# Antibody variants against a RelE/ParE family toxin

A histidine in a surface loop marks the centre of this site, with a helix carrying an aspartate on one side and an arginine-bearing loop close by. The target is a bacterial type II toxin-antitoxin system toxin of the RelE/ParE family, and the binder is an antibody Fv. Every structure and binding effect described here is computed, not measured.

Target sequence: MKVVWSPLALQKLGDAAEFISLDNPVAAEHWVNEVFDKTDLLSSMPEMGRMVPELPHTNYREILFGHYRIIYSLSHEIRVLTVRSCRQILTESDV

Starting antibody: VH: EVKLLESGPGLVQPSQTLSLTCTVSGFSLTNYEVSWVRQPPGKGLEWIAAIRHDGKKLYNSALKSRLSINRDTSKSQVFLKMNSLQTEDTAIYFCTRSGINEFIDYWGPGTMVTVSS VL: DIQMTQSPPSLSASLGDKVTITCQASQDVLNLLAWYQQKPGKAPRQLIRYISELELGTPSRFSGSGSGRDFSFSISNVASEDIASYYCLQDLDKITFGAGTKLEIK

Predicted starting complex, target first:
Amino acid sequence: MKVVWSPLALQKLGDAAEFISLDNPVAAEHWVNEVFDKTDLLSSMPEMGRMVPELPHTNYREILFGHYRIIYSLSHEIRVLTVRSCRQILTESDV
Amino acid sequence: EVKLLESGPGLVQPSQTLSLTCTVSGFSLTNYEVSWVRQPPGKGLEWIAAIRHDGKKLYNSALKSRLSINRDTSKSQVFLKMNSLQTEDTAIYFCTRSGINEFIDYWGPGTMVTVSS
Amino acid sequence: DIQMTQSPPSLSASLGDKVTITCQASQDVLNLLAWYQQKPGKAPRQLIRYISELELGTPSRFSGSGSGRDFSFSISNVASEDIASYYCLQDLDKITFGAGTKLEIK
């Protein structure tokens, strides 16, 4: 129901946006807004993300947004844990 | 305006080393990935190497032992070397651009390399 | 490296036909699958990204579908301007192209 962002997820979002803004500040703002719009859908569709295949024994799910993975936990609340490039290796310590 | 332009020797002999340069404009190499893609006449596309925005180098595993990719970010140039050329290395060589976490969005016109005695 | 098995290697179609090209990845490539068109003597051009998203300027008669390892690309109502070679591309780690499909009009 409620979508909460972890400090790590906000840091990773900001790092990605900063990098995009070096090329195009307007595109960075648009990209950030799209990420929040996409993750806000989780409040009404909490299972829309697939189970994270690298972490099969967790309650972690992911939605794909461009070349990014948005990883969240689903329990009594929805918690956005991190935002990562699909090209980055994902282990339990990265969440 | 984003542009990529390949330059190379045109004709080379077997066993020689190929040296290609991709000169780019309209973007910084520190913000984008550059790949080399080749295409033998009448055949398909083959990705051969890349240098990422952060300088990480990637190589097609089948060709890795013969390849070296480098860049000079201050001159906006990317370099490809390929050792031990054979006639099978005859192809059009393209350089390409991708944003970080994006697909290839720009291609150079390509430069033809013919490996023949 | 990830292998992309594309089929068929060539197609011969009549104007107005629907044609379908497939690609199979040797492992899960998530949504990182694109389709490129290459006309003779030209550099390739992206038509579709993220499996099914049409690039600006791609006619709506082009479509893509699939997930994970198995992907399809279709042209409905084939036109003479569609004479080209078509390639799937995966972008998970290193780039890999499919072998390509040459489309001709009979």

Numbering runs sequentially along each chain. Antibody residues are labelled heavy or light. Each variant is built from and compared with the current lead, initially the starting antibody.

## 1. Heavy Y32K/I100Q, light L30Q/L32V

Heavy Y32K/I100Q with light L30Q/L32V has this predicted consequence for complex formation: a gain. In CDR-H1, heavy K32 replaces a hydrogen bond to target D23 with a salt bridge, a plausible benefit. Heavy Q100 keeps target F19 and also reaches D23. Light Q30 moves from target C86 to L64 and R69, while light V32 retains target H67 and C86. No swap can be credited alone, and all four enter the current lead.

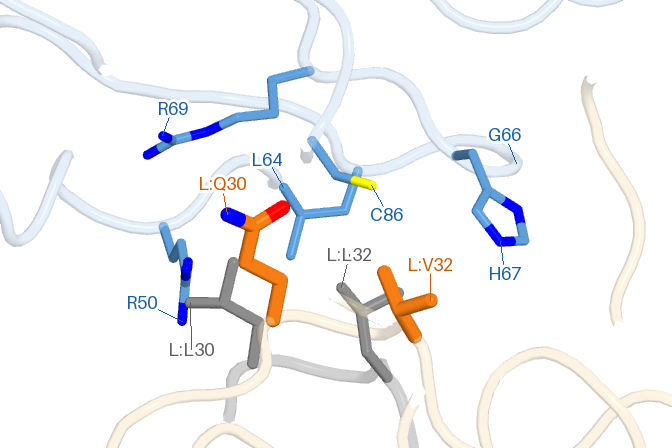
Light L30Q/L32V near target L64, H67, R69 and C86, with old side chains gray, new ones orange and target residues blue. In every panel, a dashed line is a polar contact in that particular model; the description keeps to bonds found in a majority of the models.

## 2. Heavy Q100H/E102S, light Q30W/Y50S

For the heavy Q100H/E102S, light Q30W/Y50S variant, predicted affinity declines sharply. No reliable complex emerges, so the new contacts are unknown. In the lead, light Y50 of CDR-L2 lies against target G66 and H67 and hydrogen-bonds to the histidine. Serine is probably too short to substitute, though the other swaps may contribute.

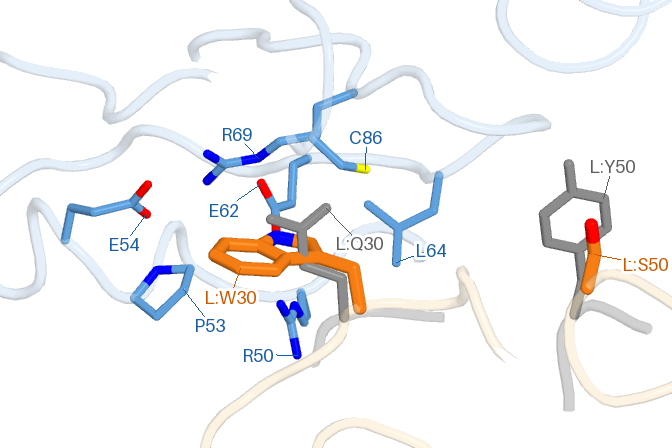
Light Q30W/Y50S with target R50, L64, R69 and C86.

## 3. Heavy K32R/E102Y

If you make heavy K32R/E102Y, predicted binding goes far down. The model cannot place the antibody with confidence. Arginine preserves the charge that pairs with target D23, and tyrosine removes a like charge near it, so the lead's contacts do not explain the result.

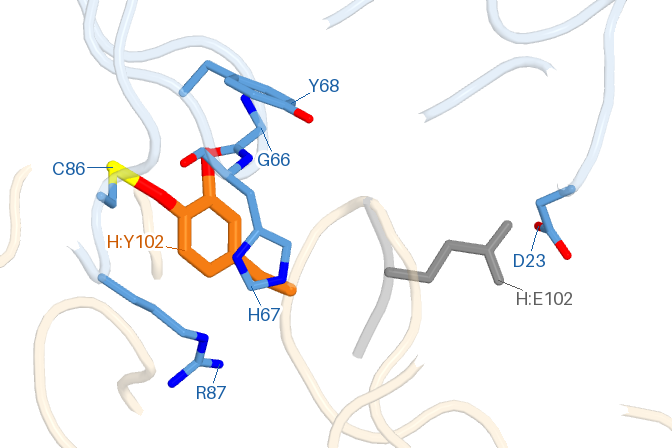
Heavy E102Y with target D23, H67 and Y68.

## 4. Heavy N101R, light Y50L

Heavy N101R with light Y50L brings a large predicted loss, and the binding mode becomes uncertain. In CDR-H3, heavy N101 rests on target I20 and Y68 and hydrogen-bonds to the H67 backbone, a space that arginine may overfill. Leucine at light 50 cannot supply tyrosine's hydrogen bond.

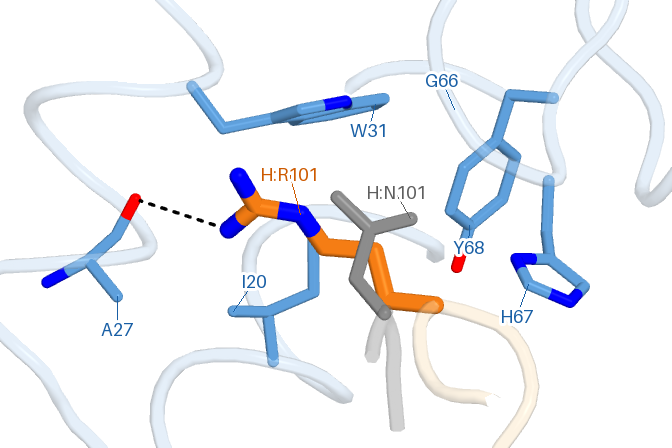
Heavy N101R with target I20, W31, H67 and Y68.

## 5. Heavy Q100N/E102F, light Y50M/D91E

With heavy Q100N/E102F and light Y50M/D91E, modelled affinity declines steeply. No dependable arrangement is found. Light D91 in CDR-L3 links target H67 and R87, and a longer acid may misplace that link. Light Y50, the histidine's other hydrogen-bond partner, is removed at the same time.

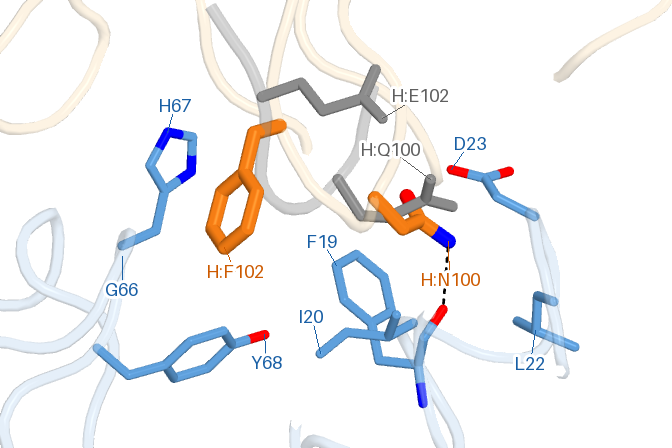
Heavy Q100N/E102F with target F19, D23, H67 and Y68.

## 6. Heavy R52D, light N31V

Make heavy R52D and light N31V, and predicted binding stays about level. Heavy D52 in CDR-H2 removes a like charge beside target R87 but makes no lasting contact itself. Light V31 gives up a hydrogen bond to the target G66 backbone while packing against L64 and G66. The effects may cancel or both be small, and the lead is unchanged.

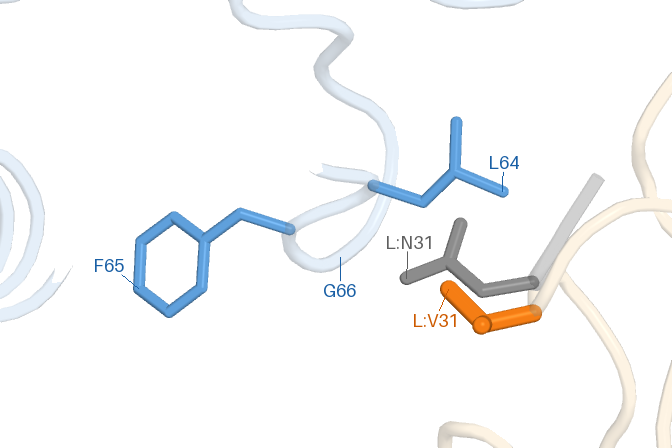
Light N31V with target L64, F65 and G66.

## 7. Light N31T

Light N31T alone produces a predicted loss. Threonine only grazes target G66, giving up both the backbone hydrogen bond and the packing on L64. Heavy K32 and Q100 also stop packing against target D23. Because valine kept the L64 contact, that packing may matter more than the hydrogen bond, although valine came with a second swap.

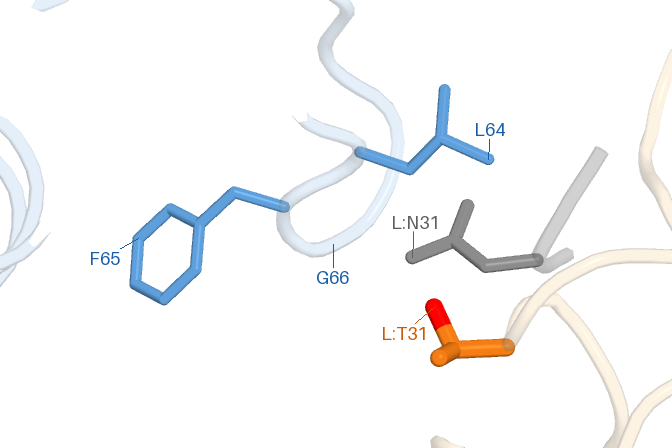
Light N31T with target L64, F65 and G66.

## 8. Light N31G/D91S

For the light N31G/D91S variant, computed affinity falls markedly, and the complex is poorly defined. Glycine has no side chain to offer target L64 or G66, and serine cannot form a salt bridge with target R87. Either could be responsible.

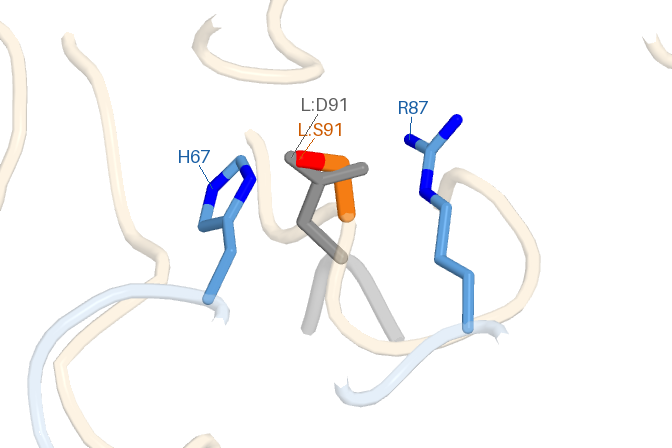
Light D91S with target H67 and R87.

## 9. Heavy F103I

If you make heavy F103I, predicted binding goes up. The CDR-H3 phenylalanine packs against target H67, whereas isoleucine scarcely reaches it. Heavy Q100 gains a backbone hydrogen bond to that histidine and leaves target D23, while heavy N101 loses its own bond to H67 and its contact with Y68. The smaller side chain may let the loop settle more favorably. This swap joins the current lead.

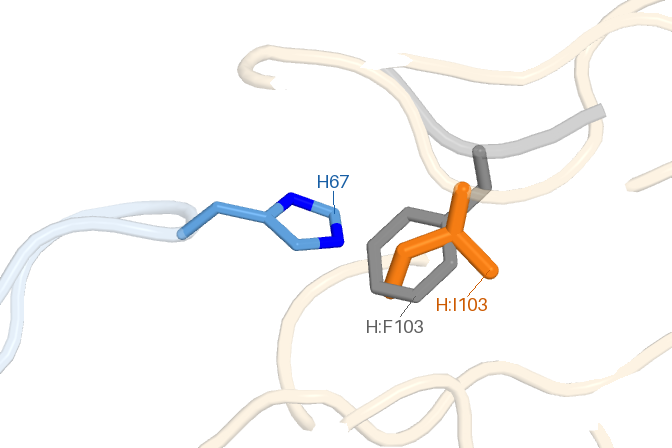
Heavy F103I beside target H67.

## 10. Heavy E33Y/Q100T/E102Y, light D93Q

Heavy E33Y/Q100T/E102Y with light D93Q gives a large predicted loss. Heavy Y33 forfeits the salt bridge to target R87, and heavy T100 drops the hydrogen bond to target S85. These losses likely outweigh a new hydrogen bond from heavy Y102 to target D23. Light 93, previously marginal, makes no persistent contact.

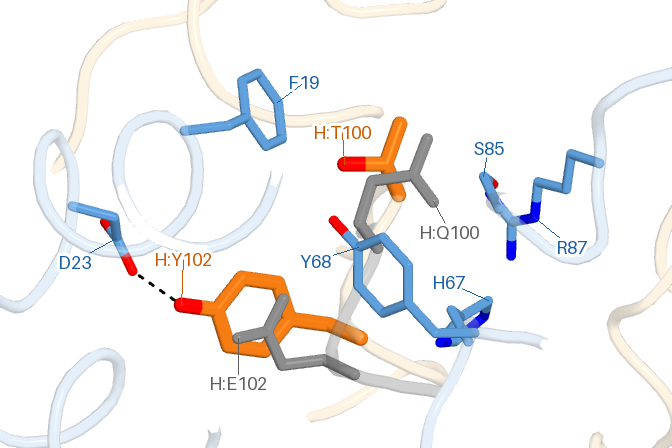
Heavy Q100T/E102Y with target F19, D23, H67 and S85.

## 11. Heavy N31I/E33D

For the heavy N31I/E33D variant, predicted affinity improves. Heavy N31 only brushes the target helix, whereas isoleucine packs on its L22 and D23. Heavy D33 keeps the salt bridge to target R87 with a shorter side chain. The added nonpolar contact is a likely contributor, but neither swap is isolated. Both enter the current lead.

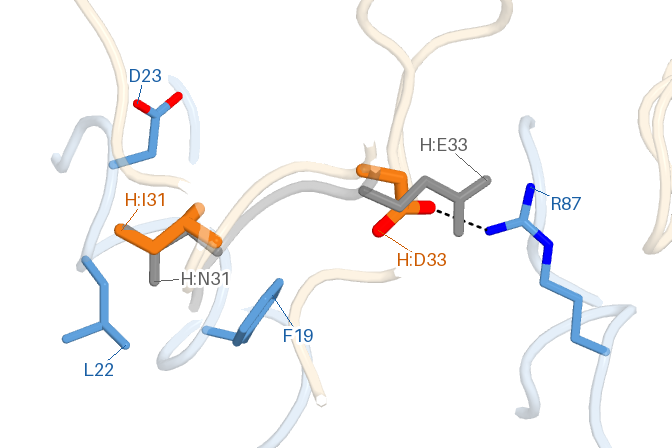
Heavy N31I/E33D with target F19, L22, D23 and R87.

## 12. Heavy R52K/I103M, light N31F/V32R

Introduce heavy R52K/I103M and light N31F/V32R, and expected binding drops a long way. The antibody's placement is unresolved. In CDR-L1, light N31 and V32 sit against the target's L64 to H67 stretch, where larger side chains may not fit. The new arginine would also bring positive charge toward an already basic patch.

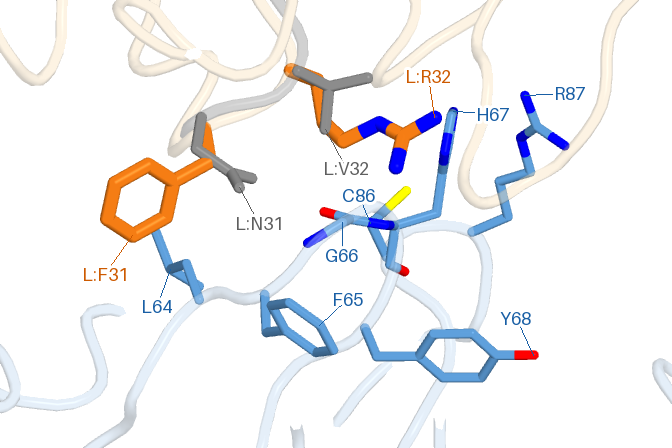
Light N31F/V32R overlaid on the lead's pose, with target L64, G66, H67 and R87.

## 13. Heavy T30E/I31G/K32F, light L92Y

Heavy T30E/I31G/K32F with light L92Y leads to a severe predicted loss, without a trustworthy complex. The heavy swaps remove the side chains that pack on target L22 and pair with D23. Light L92 rests on target C86, where tyrosine may be too bulky.

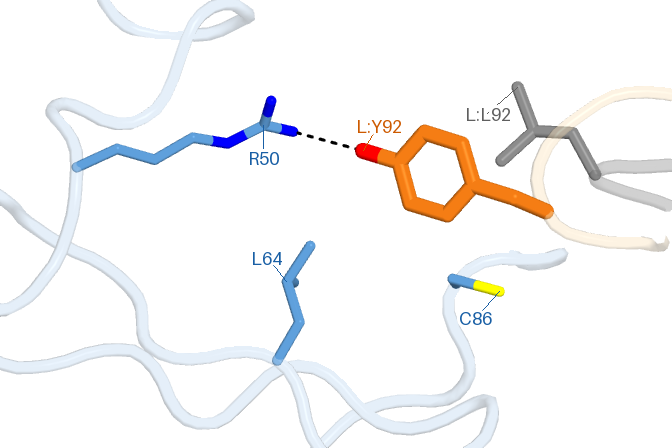
Light L92Y with target R50, L64 and C86.

## 14. Heavy I31Y/G99E/N101D, light L92F

For heavy I31Y/G99E/N101D with light L92F, modelled affinity declines greatly. No clear binding mode is obtained. Heavy D101 would put a charge against nonpolar target I20, and heavy E99 adds bulk near target H67 and R87. Aromatic rings also replace aliphatic packing at heavy 31 and light 92, so the cause stays open.

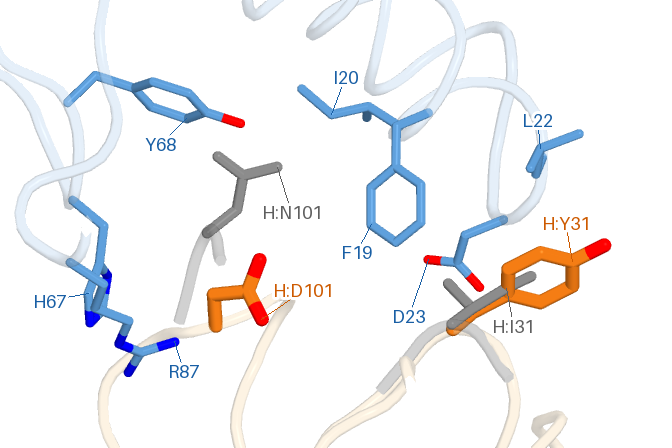
Heavy N101D/I31Y overlaid on the lead's pose, with target I20, L22, D23 and Y68.

## 15. Heavy Q100I, light V32L

If you restore two starting residues through heavy Q100I and light V32L, predicted binding goes down. Heavy I100 packs on target F19 and Y68 but lacks glutamine's hydrogen bonds to S85 and the H67 backbone. Light L32 reaches target C86 as light L92 loses it, and heavy N101 leaves target I20. The extra nonpolar surface apparently does not compensate.

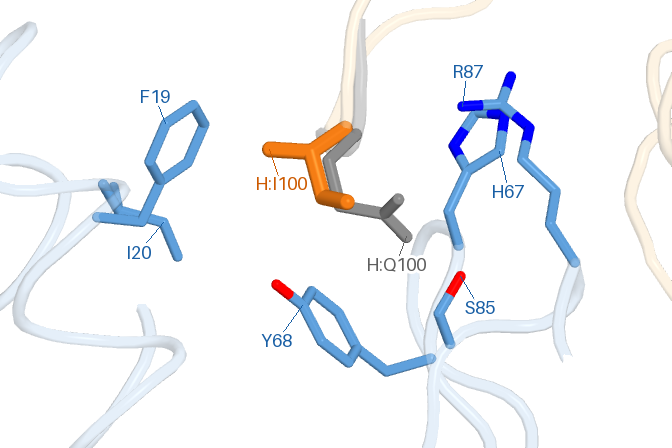
Heavy Q100I with target F19, H67, Y68 and S85.

## 16. Heavy I31V, light Y50D

Heavy I31V with light Y50D results in a large predicted loss. Heavy V31 retains target L22 and D23. Light D50 loses target H67 and hardly reaches G66, and heavy Q100 loses its bond to target S85. The missing tyrosine is therefore the likelier cause.

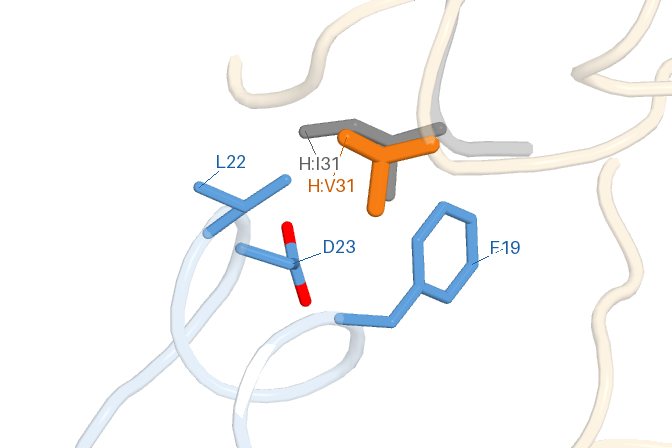
Heavy I31V with target F19, L22 and D23.

## The resulting design

Variant 11 is the best overall, carrying heavy N31I/Y32K/E33D/I100Q/F103I and light L30Q/L32V. Its interface is modelled with confidence, and its predicted binding far exceeds that of the starting antibody.

Final antibody: VH: EVKLLESGPGLVQPSQTLSLTCTVSGFSLTIKDVSWVRQPPGKGLEWIAAIRHDGKKLYNSALKSRLSINRDTSKSQVFLKMNSLQTEDTAIYFCTRSGQNEIIDYWGPGTMVTVSS VL: DIQMTQSPPSLSASLGDKVTITCQASQDVQNVLAWYQQKPGKAPRQLIRYISELELGTPSRFSGSGSGRDFSFSISNVASEDIASYYCLQDLDKITFGAGTKLEIK

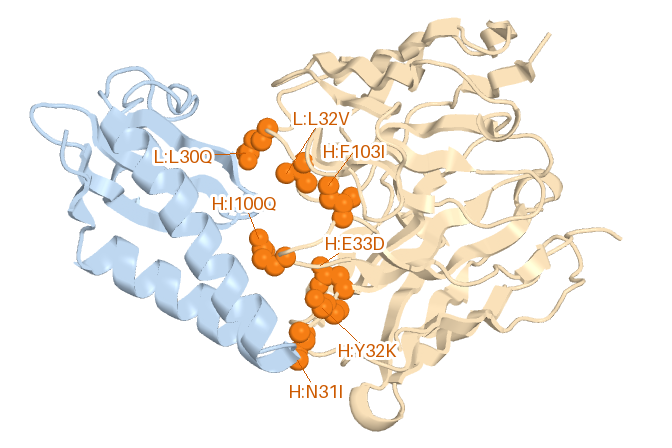
The final complex, with the target pale blue, the antibody pale orange and side chains that differ from the start as orange spheres.

## What this target wants

The predictions favor surrounding target H67 with hydrogen-bond partners: tyrosine at light 50, aspartate at light 91 and glutamine at heavy 100, which also reaches target S85. They favor complementary charges around it, with acids at heavy 33 and light 91 for target R87 and lysine at heavy 32 for target D23. Light D28 pairs with target R50 but is never varied.

Modest side chains suit the remaining positions. These include isoleucine at heavy 31 for target L22, asparagine at heavy 101 for target I20, asparagine at light 31 for target L64 and G66, and leucine at light 92 for target C86. At heavy 103, isoleucine is preferred to phenylalanine.

The predictions argue against replacing light Y50 or D91, dropping the salt bridges, placing threonine at light 31, or crowding the histidine loop with bulky residues. Only the preferences at heavy 103 and against threonine at light 31 rest on single swaps, and the rest are inferred from combinations.